Client: A glutamine on one of the target's loops forms hydrogen bonds with the backbone of two phenylalanines in my 68-residue minibinder. The target is a DUF3515 domain-containing protein from Thermomonosporaceae.

Target: MIGACGDGAVQVPVPQPDTATERLCEGLRLPEKVRGQGRRDTSPSSPLTAAWGSPSIALRCGVPRPATLHPTSQLVTINGIDWFGQPVNRPVTFTAVARQAYVEVTVPPKYNPAGDVLIELGPLIKATIPKKPEGQI

Starting binder: DESEFAFNEFAKGFSEDDRNKAAIFFLQLIDEEGLRRALEEFRKNFSDEDYQRIKEFFEKRYEYLKKQ

The predicted pose of the binder on its target:
Amino acid sequence: MIGACGDGAVQVPVPQPDTATERLCEGLRLPEKVRGQGRRDTSPSSPLTAAWGSPSIALRCGVPRPATLHPTSQLVTINGIDWFGQPVNRPVTFTAVARQAYVEVTVPPKYNPAGDVLIELGPLIKATIPKKPEGQI
Amino acid sequence: DESEFAFNEFAKGFSEDDRNKAAIFFLQLIDEEGLRRALEEFRKNFSDEDYQRIKEFFEKRYEYLKKQ
Repeated sequence: MIGACGDGAVQVPVPQPDTATERLCEGLRLPEKVRGQGRRDTSPSSPLTAAWGSPSIALRCGVPRPATLHPTSQLVTINGIDWFGQPVNRPVTFTAVARQAYVEVTVPPKYNPAGDVLIELGPLIKATIPKKPEGQI
Repeated sequence: DESEFAFNEFAKGFSEDDRNKAAIFFLQLIDEEGLRRALEEFRKNFSDEDYQRIKEFFEKRYEYLKKQ
């Protein structure tokens, strides 16, 4: 393999969802830009991951339910997506929940306020990943 | 889920735009600087009456977080 194509790729761990979740995630049409930042290759290469900019905004579709998510957790709805935030993570992390696939978004401080990233990505998630049955997160 | 600190319940009567404005800061509320920055922005964007309601909610939430 010629090594030049691996330079500058963003290291993003690839989730291992079940087949149904993988199919849903593969339906996401991710934009070429987020917050004006261009899309970058990820390593390992996967349709389940995406990255933009430097430092990178990262998305992982099909992650496990966040370990800290409880039935009573505070969720915040932005553009019809229920977001679970882990703002103490570095970089800060948000997961779209109450849908048939969990979509994790990680936002470096350069792009604060991070909610602008969620505003841009939320409609794509809403269009592609169905809600869970009412009352399930 | 506890109604006193549940943002979605607090913001239920807001327009979508007003809810988004407040939600952005709620998701990142972790320190005094974050609270101060949020309140400064809310003062610009909400009526005096709505600002006092949002301020009280965010301050109570922050005090709750400090105790955790």

Consultant: Every structure here is a prediction, and each effect on binding is computed from the modelled interface rather than measured.

Client: What does the binder replacement pair E16K/R61L do?

Consultant: It is predicted to bind worse. E16 only grazes target N79, and R61 target Q74. Both replacements alter charge, but the variant cannot be placed reliably, so the cause is unclear.

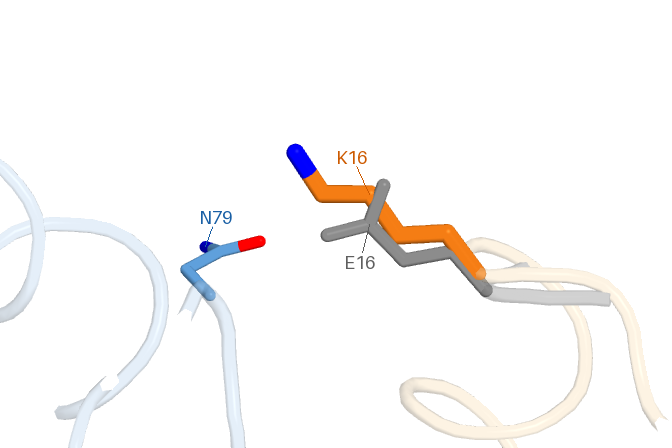
E16K near target N79, with the old side chain gray, the new one orange and target residues blue. Here and below, any dashes link polar atoms that lie close in one sampled model; a bond that most other predictions lack is treated as absent in the text.

Client: And R19M, from the starting design?

Consultant: The calculation disfavors it. R19, on helix 2, just brushes target T77. Methionine removes its charge and leaves the binding position uncertain.

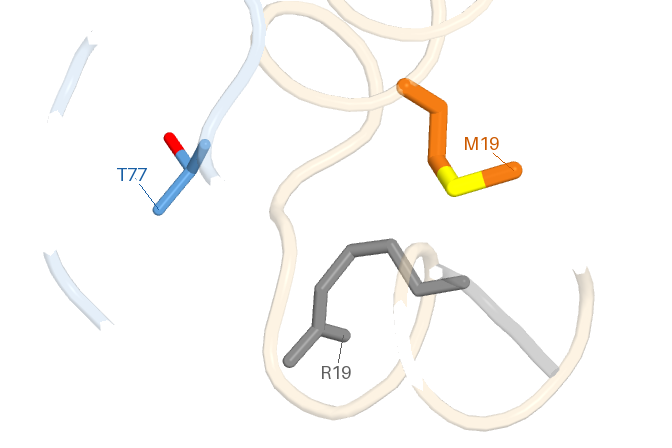
R19M overlaid on the earlier pose, near target T77.

Client: What about R19P?

Consultant: It is expected to reduce affinity, again without a dependable pose. Proline can disrupt a helix, but since methionine also loses, arginine may contribute something its slight contact does not reveal.

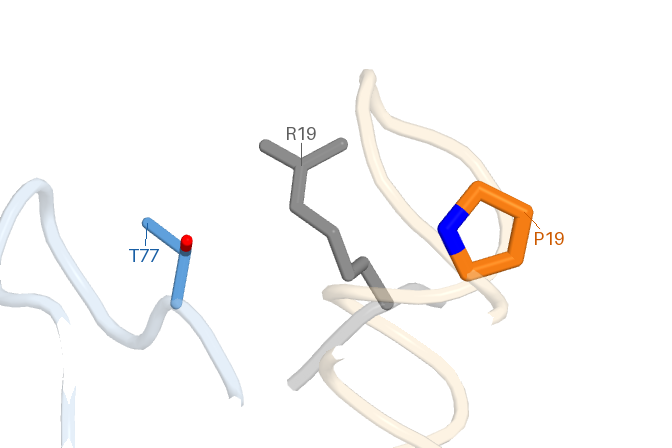
R19P overlaid on the earlier pose, near target T77.

Client: How does D1N/F5K/F7T fare?

Consultant: It is predicted to bind worse. D1 has no lasting contact, but F5 and F7 make those backbone bonds to target Q74, and F7 rests against target V76. No clear pose emerges, perhaps because the lost rings help position that backbone.

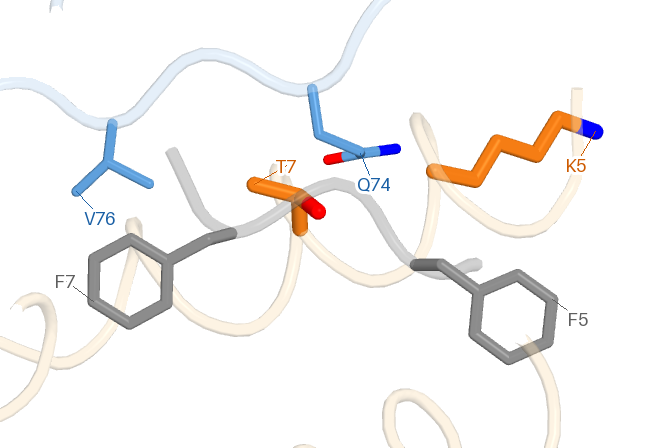
F5K/F7T overlaid on the earlier pose, with target Q74 and V76.

Client: And N8S/R19N/N20Y?

Consultant: This round is disfavored. N8 hydrogen-bonds to target T77 and the backbone of L75 and T77, and N20 to target N79. Serine may be too short and tyrosine too bulky, but the pose is unreliable and R19 changes too.

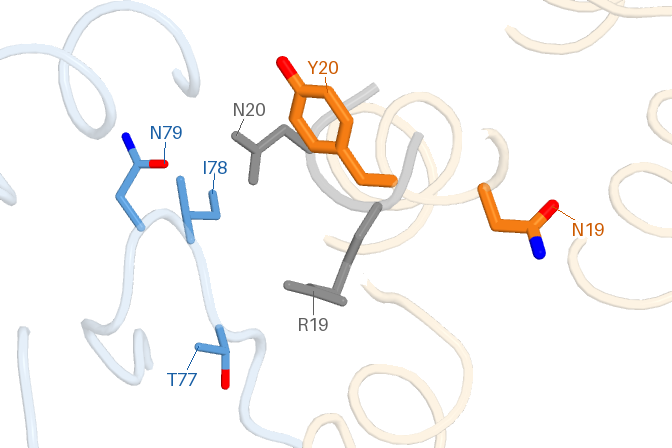
R19N/N20Y overlaid on the earlier pose, with target T77, I78 and N79.

Client: What does Q28S do?

Consultant: Predicted binding is about unchanged, so the starting design remains the current lead. Serine gives up glutamine's hydrogen bond to target N112, keeps one to the A114 backbone and touches P113. A small polar residue seems adequate here.

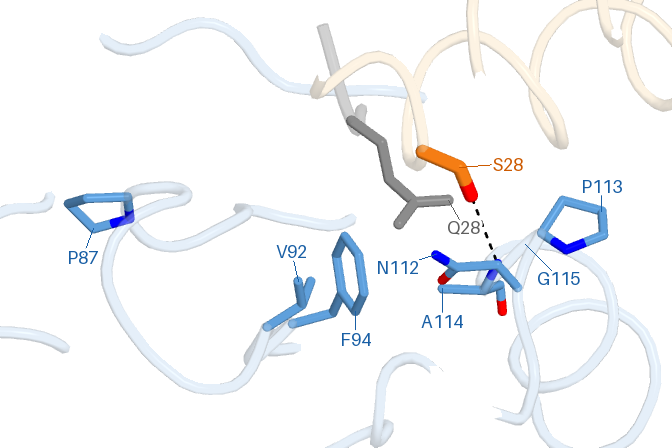
Q28S with target N112, P113 and A114 among its surroundings.

Client: And S3E?

Consultant: It is expected to enhance affinity and becomes the current lead. Neither residue at this loop position holds a target contact, so there is no direct explanation. Elsewhere, binder N20 gains a bond to the target's N79 backbone, binder I30 shifts from target P87 to R90, and binder Q28 loses its bond to target A114.

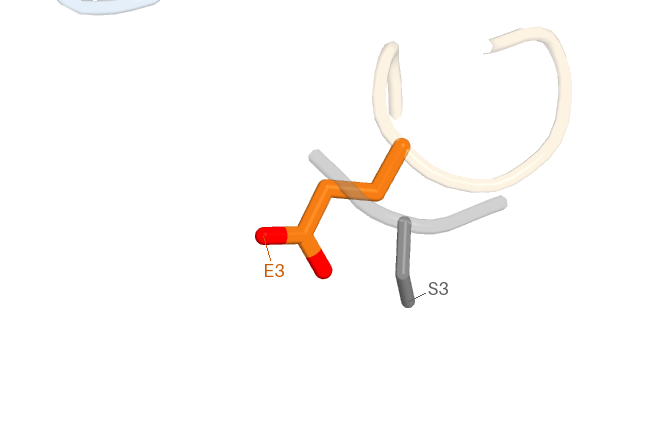
S3E, with no target residue close enough to draw.

Client: What happens on adding Q28E/I30N?

Consultant: The design is predicted to bind far better, and both replacements carry forward. Q28 engages target N112 and P113; E28 keeps P113 and bonds to the A114 backbone, plausibly because a carboxylate accepts hydrogen bonds well. The more polar N30 meets target P87 and V88 instead of R90. Binder F25 also reaches target P113, and binder L27 target W83. Neither replacement can be credited alone.

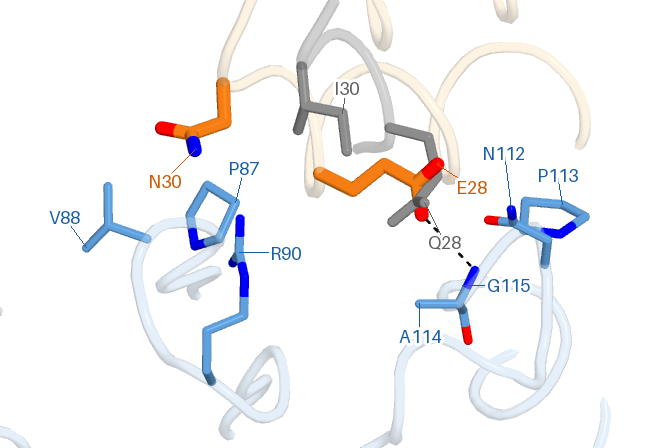
Q28E/I30N with target P87, V88, R90 and N112 through G115.

Client: How about A6S/A22L/F25Q?

Consultant: It is strongly disfavored by the calculation. Position 6 still skims target Q74, position 22 stays out of contact, and Q25 lacks phenylalanine's contact with target P113. That loss need not be the cause, since the larger L22 could disturb the binder's own packing.

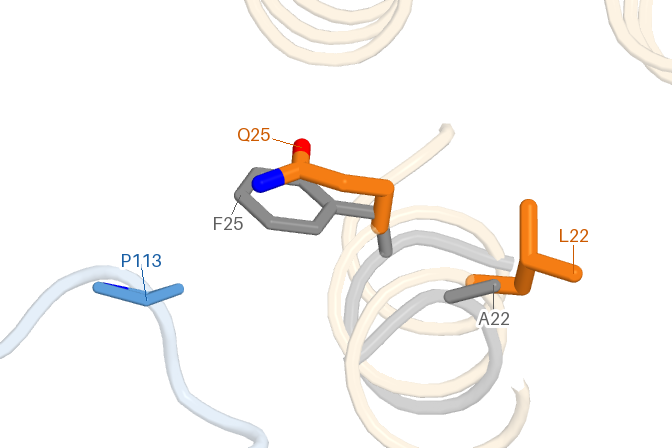
A22L/F25Q with target P113.

Client: And E2Q/I24L?

Consultant: It is expected to reduce affinity sharply. E2 lies against target T72, while I24 fits against target P113, G115 and I119. The variant has no trustworthy pose. Leucine is similarly hydrophobic but branches differently, so shape may matter on this patch, though E2Q could contribute.

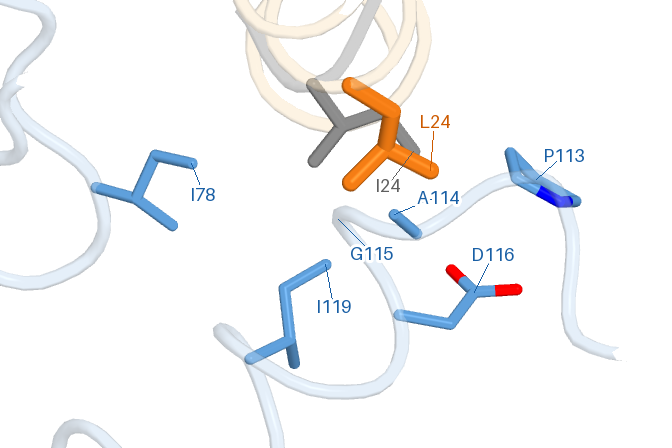
I24L with target I78, P113, G115 and I119.

Client: What about A23T/F26Y/E28A?

Consultant: It is predicted to bind far worse. A23 touches target I78, and F26 target Q74 and V76, so the replacements add bulk and hydroxyls against a largely nonpolar surface. Alanine also cannot make a side-chain bond to target A114. With the pose unresolved, any of these could matter.

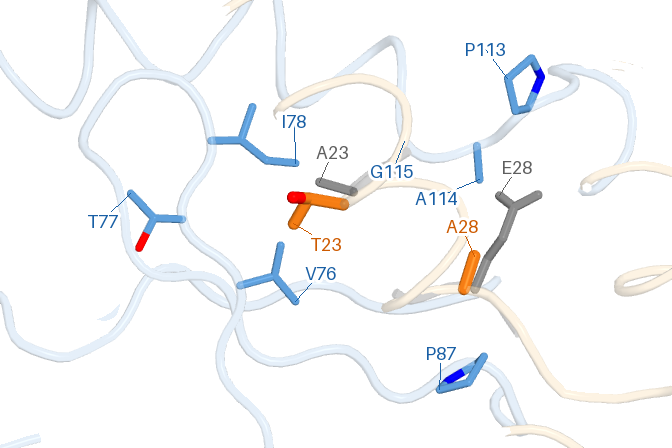
A23T/E28A overlaid on the earlier pose, with target I78, P113 and A114.

Client: And E2Y/E16S/R37Q?

Consultant: The calculation heavily disfavors it. Position 2 moves from target T72 to Q74, position 16 still grazes N79, and position 37 loses a faint touch on N112. Binder E28 even gains packing with target F94 and A114, so the contacts do not explain the drop.

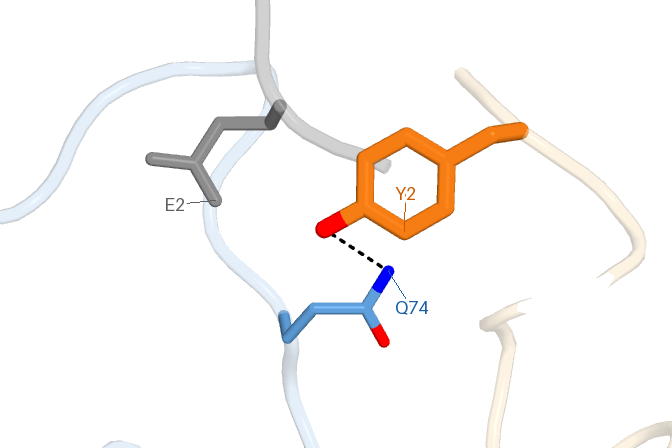
E2Y near target Q74, with the old binder overlaid on the new pose.

Client: What does F10V/E63R do?

Consultant: It is expected to reduce affinity greatly. Neither original residue steadily touches the target, yet the variant finds no convincing pose. F10 may support the binder's fold, or the charge reversal on helix 4 may be costly.

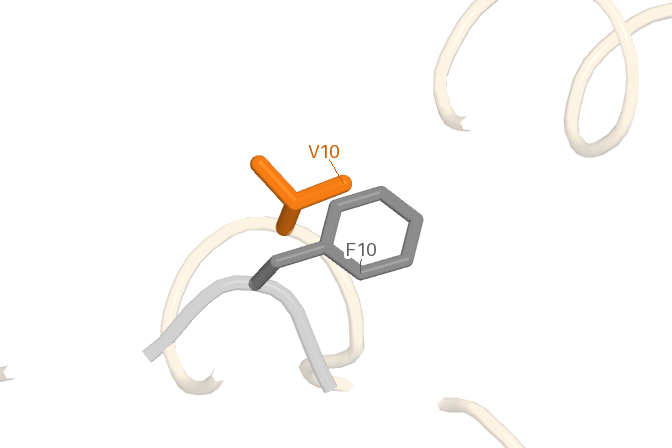
F10V, with no target residue close enough to draw.

Client: And E28K?

Consultant: It is predicted to bind much worse, with no reliable placement. E28 lies against target P113 and bonds to the A114 backbone. Glutamine, serine and glutamate side chains can all accept a hydrogen bond, whereas positively charged lysine cannot, which may be why it suits this loop poorly.

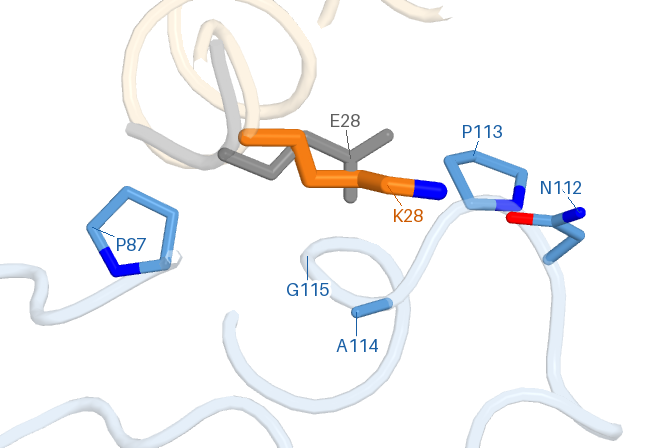
E28K overlaid on the earlier pose, with target P87 and N112 through G115.

Client: How does E3S/I24V/N30E fare?

Consultant: This round is strongly disfavored. The shorter V24 keeps target P113 and G115 but loses I119. E30 trades target V88 for a salt bridge with R90, and binder L27 loses target W83. E3S also undoes an earlier gain. Whatever the salt bridge offers, it does not rescue the combination.

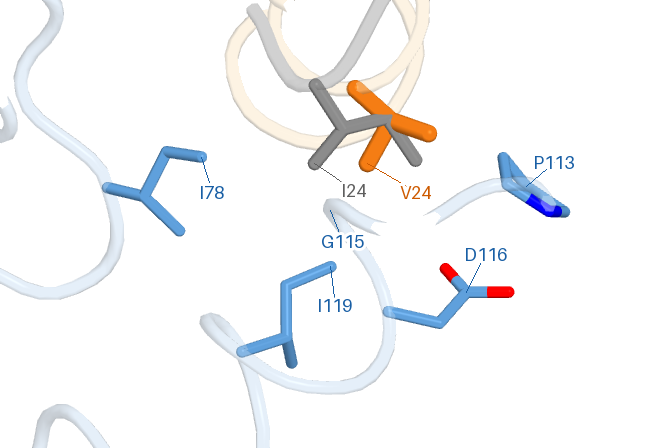
I24V with target P113, G115 and I119.

Client: What about F7I/I24L/N30W?

Consultant: It is predicted to bind far worse. The replacements reshape the side chains facing target V76, the P113 patch, and P87 and V88, and no credible pose remains. A second loss involving I24L casts suspicion on it without isolating it.

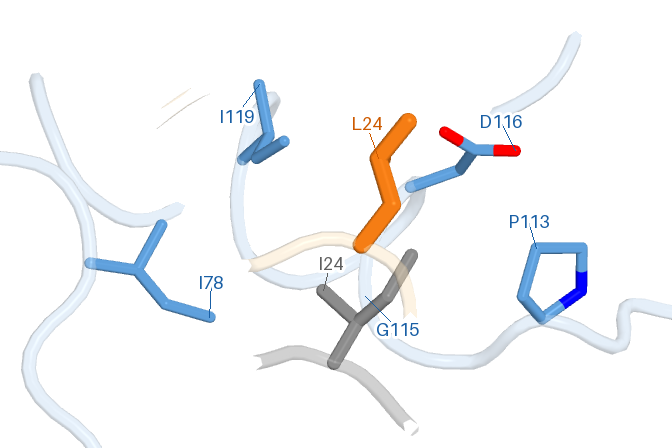
I24L with target I78, P113, G115 and I119.

Client: And A6R/F25R/N45R?

Consultant: It is expected to enhance affinity and becomes the current lead. Where A6 hardly reaches target Q74, the long R6 lies against T72 and donates hydrogen bonds to the T72 and S73 backbone. Binder E3 now bonds to target Q74. R25 loses target P113, position 45 remains out of contact, and binder L27 and N30 lose their contacts with target W83, P87 and V88. R6 is a plausible contributor, but the three effects cannot be separated.

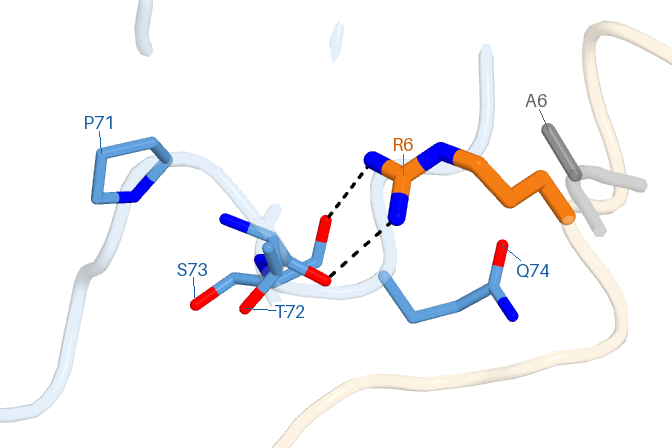
A6R with target P71, T72, S73 and Q74.

Client: Which design is best overall?

Consultant: The one carrying S3E/A6R/F25R/Q28E/I30N/N45R, which has a confidently modelled interface and is predicted to bind far better than the start.

Its sequence: DEEEFRFNEFAKGFSEDDRNKAAIRFLELNDEEGLRRALEEFRKRFSDEDYQRIKEFFEKRYEYLKKQ

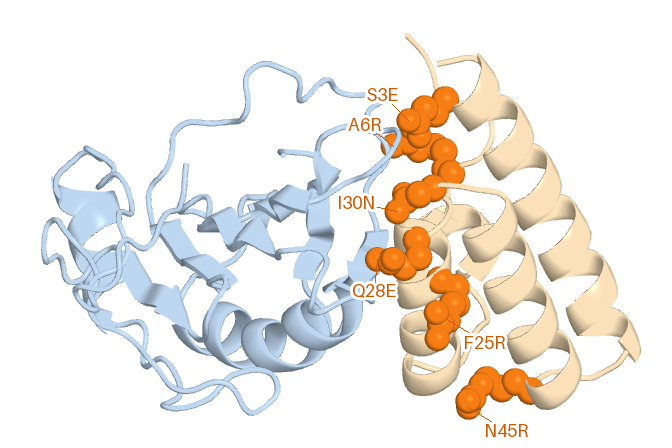
The final complex, with the target pale blue, the binder pale orange and side chains that differ from the start as orange spheres.

Client: So what does this target want from a binder?

Consultant: The predictions favor a hydrophobic center bordered by hydrogen bonds. Binder F7, F26 and L27 cover target V76, with L27 also reaching F94. The binder's small A23 meets target I78, and its branched I24 spans target P113, G115 and I119. Around these, binder E3, R6, N8, N20 and the backbone of F5 and F7 bond along the target from T72 to N79, while an acceptor at binder position 28, glutamate in the best design, meets the target's A114 backbone.

The calculations argue against lysine at binder position 28 and methionine or proline at 19. Less certainly, because the replacements come in groups, they disfavor reshaping I24, adding hydroxyls at 23 and 26, and giving up F5, F7, F10, N8 or N20.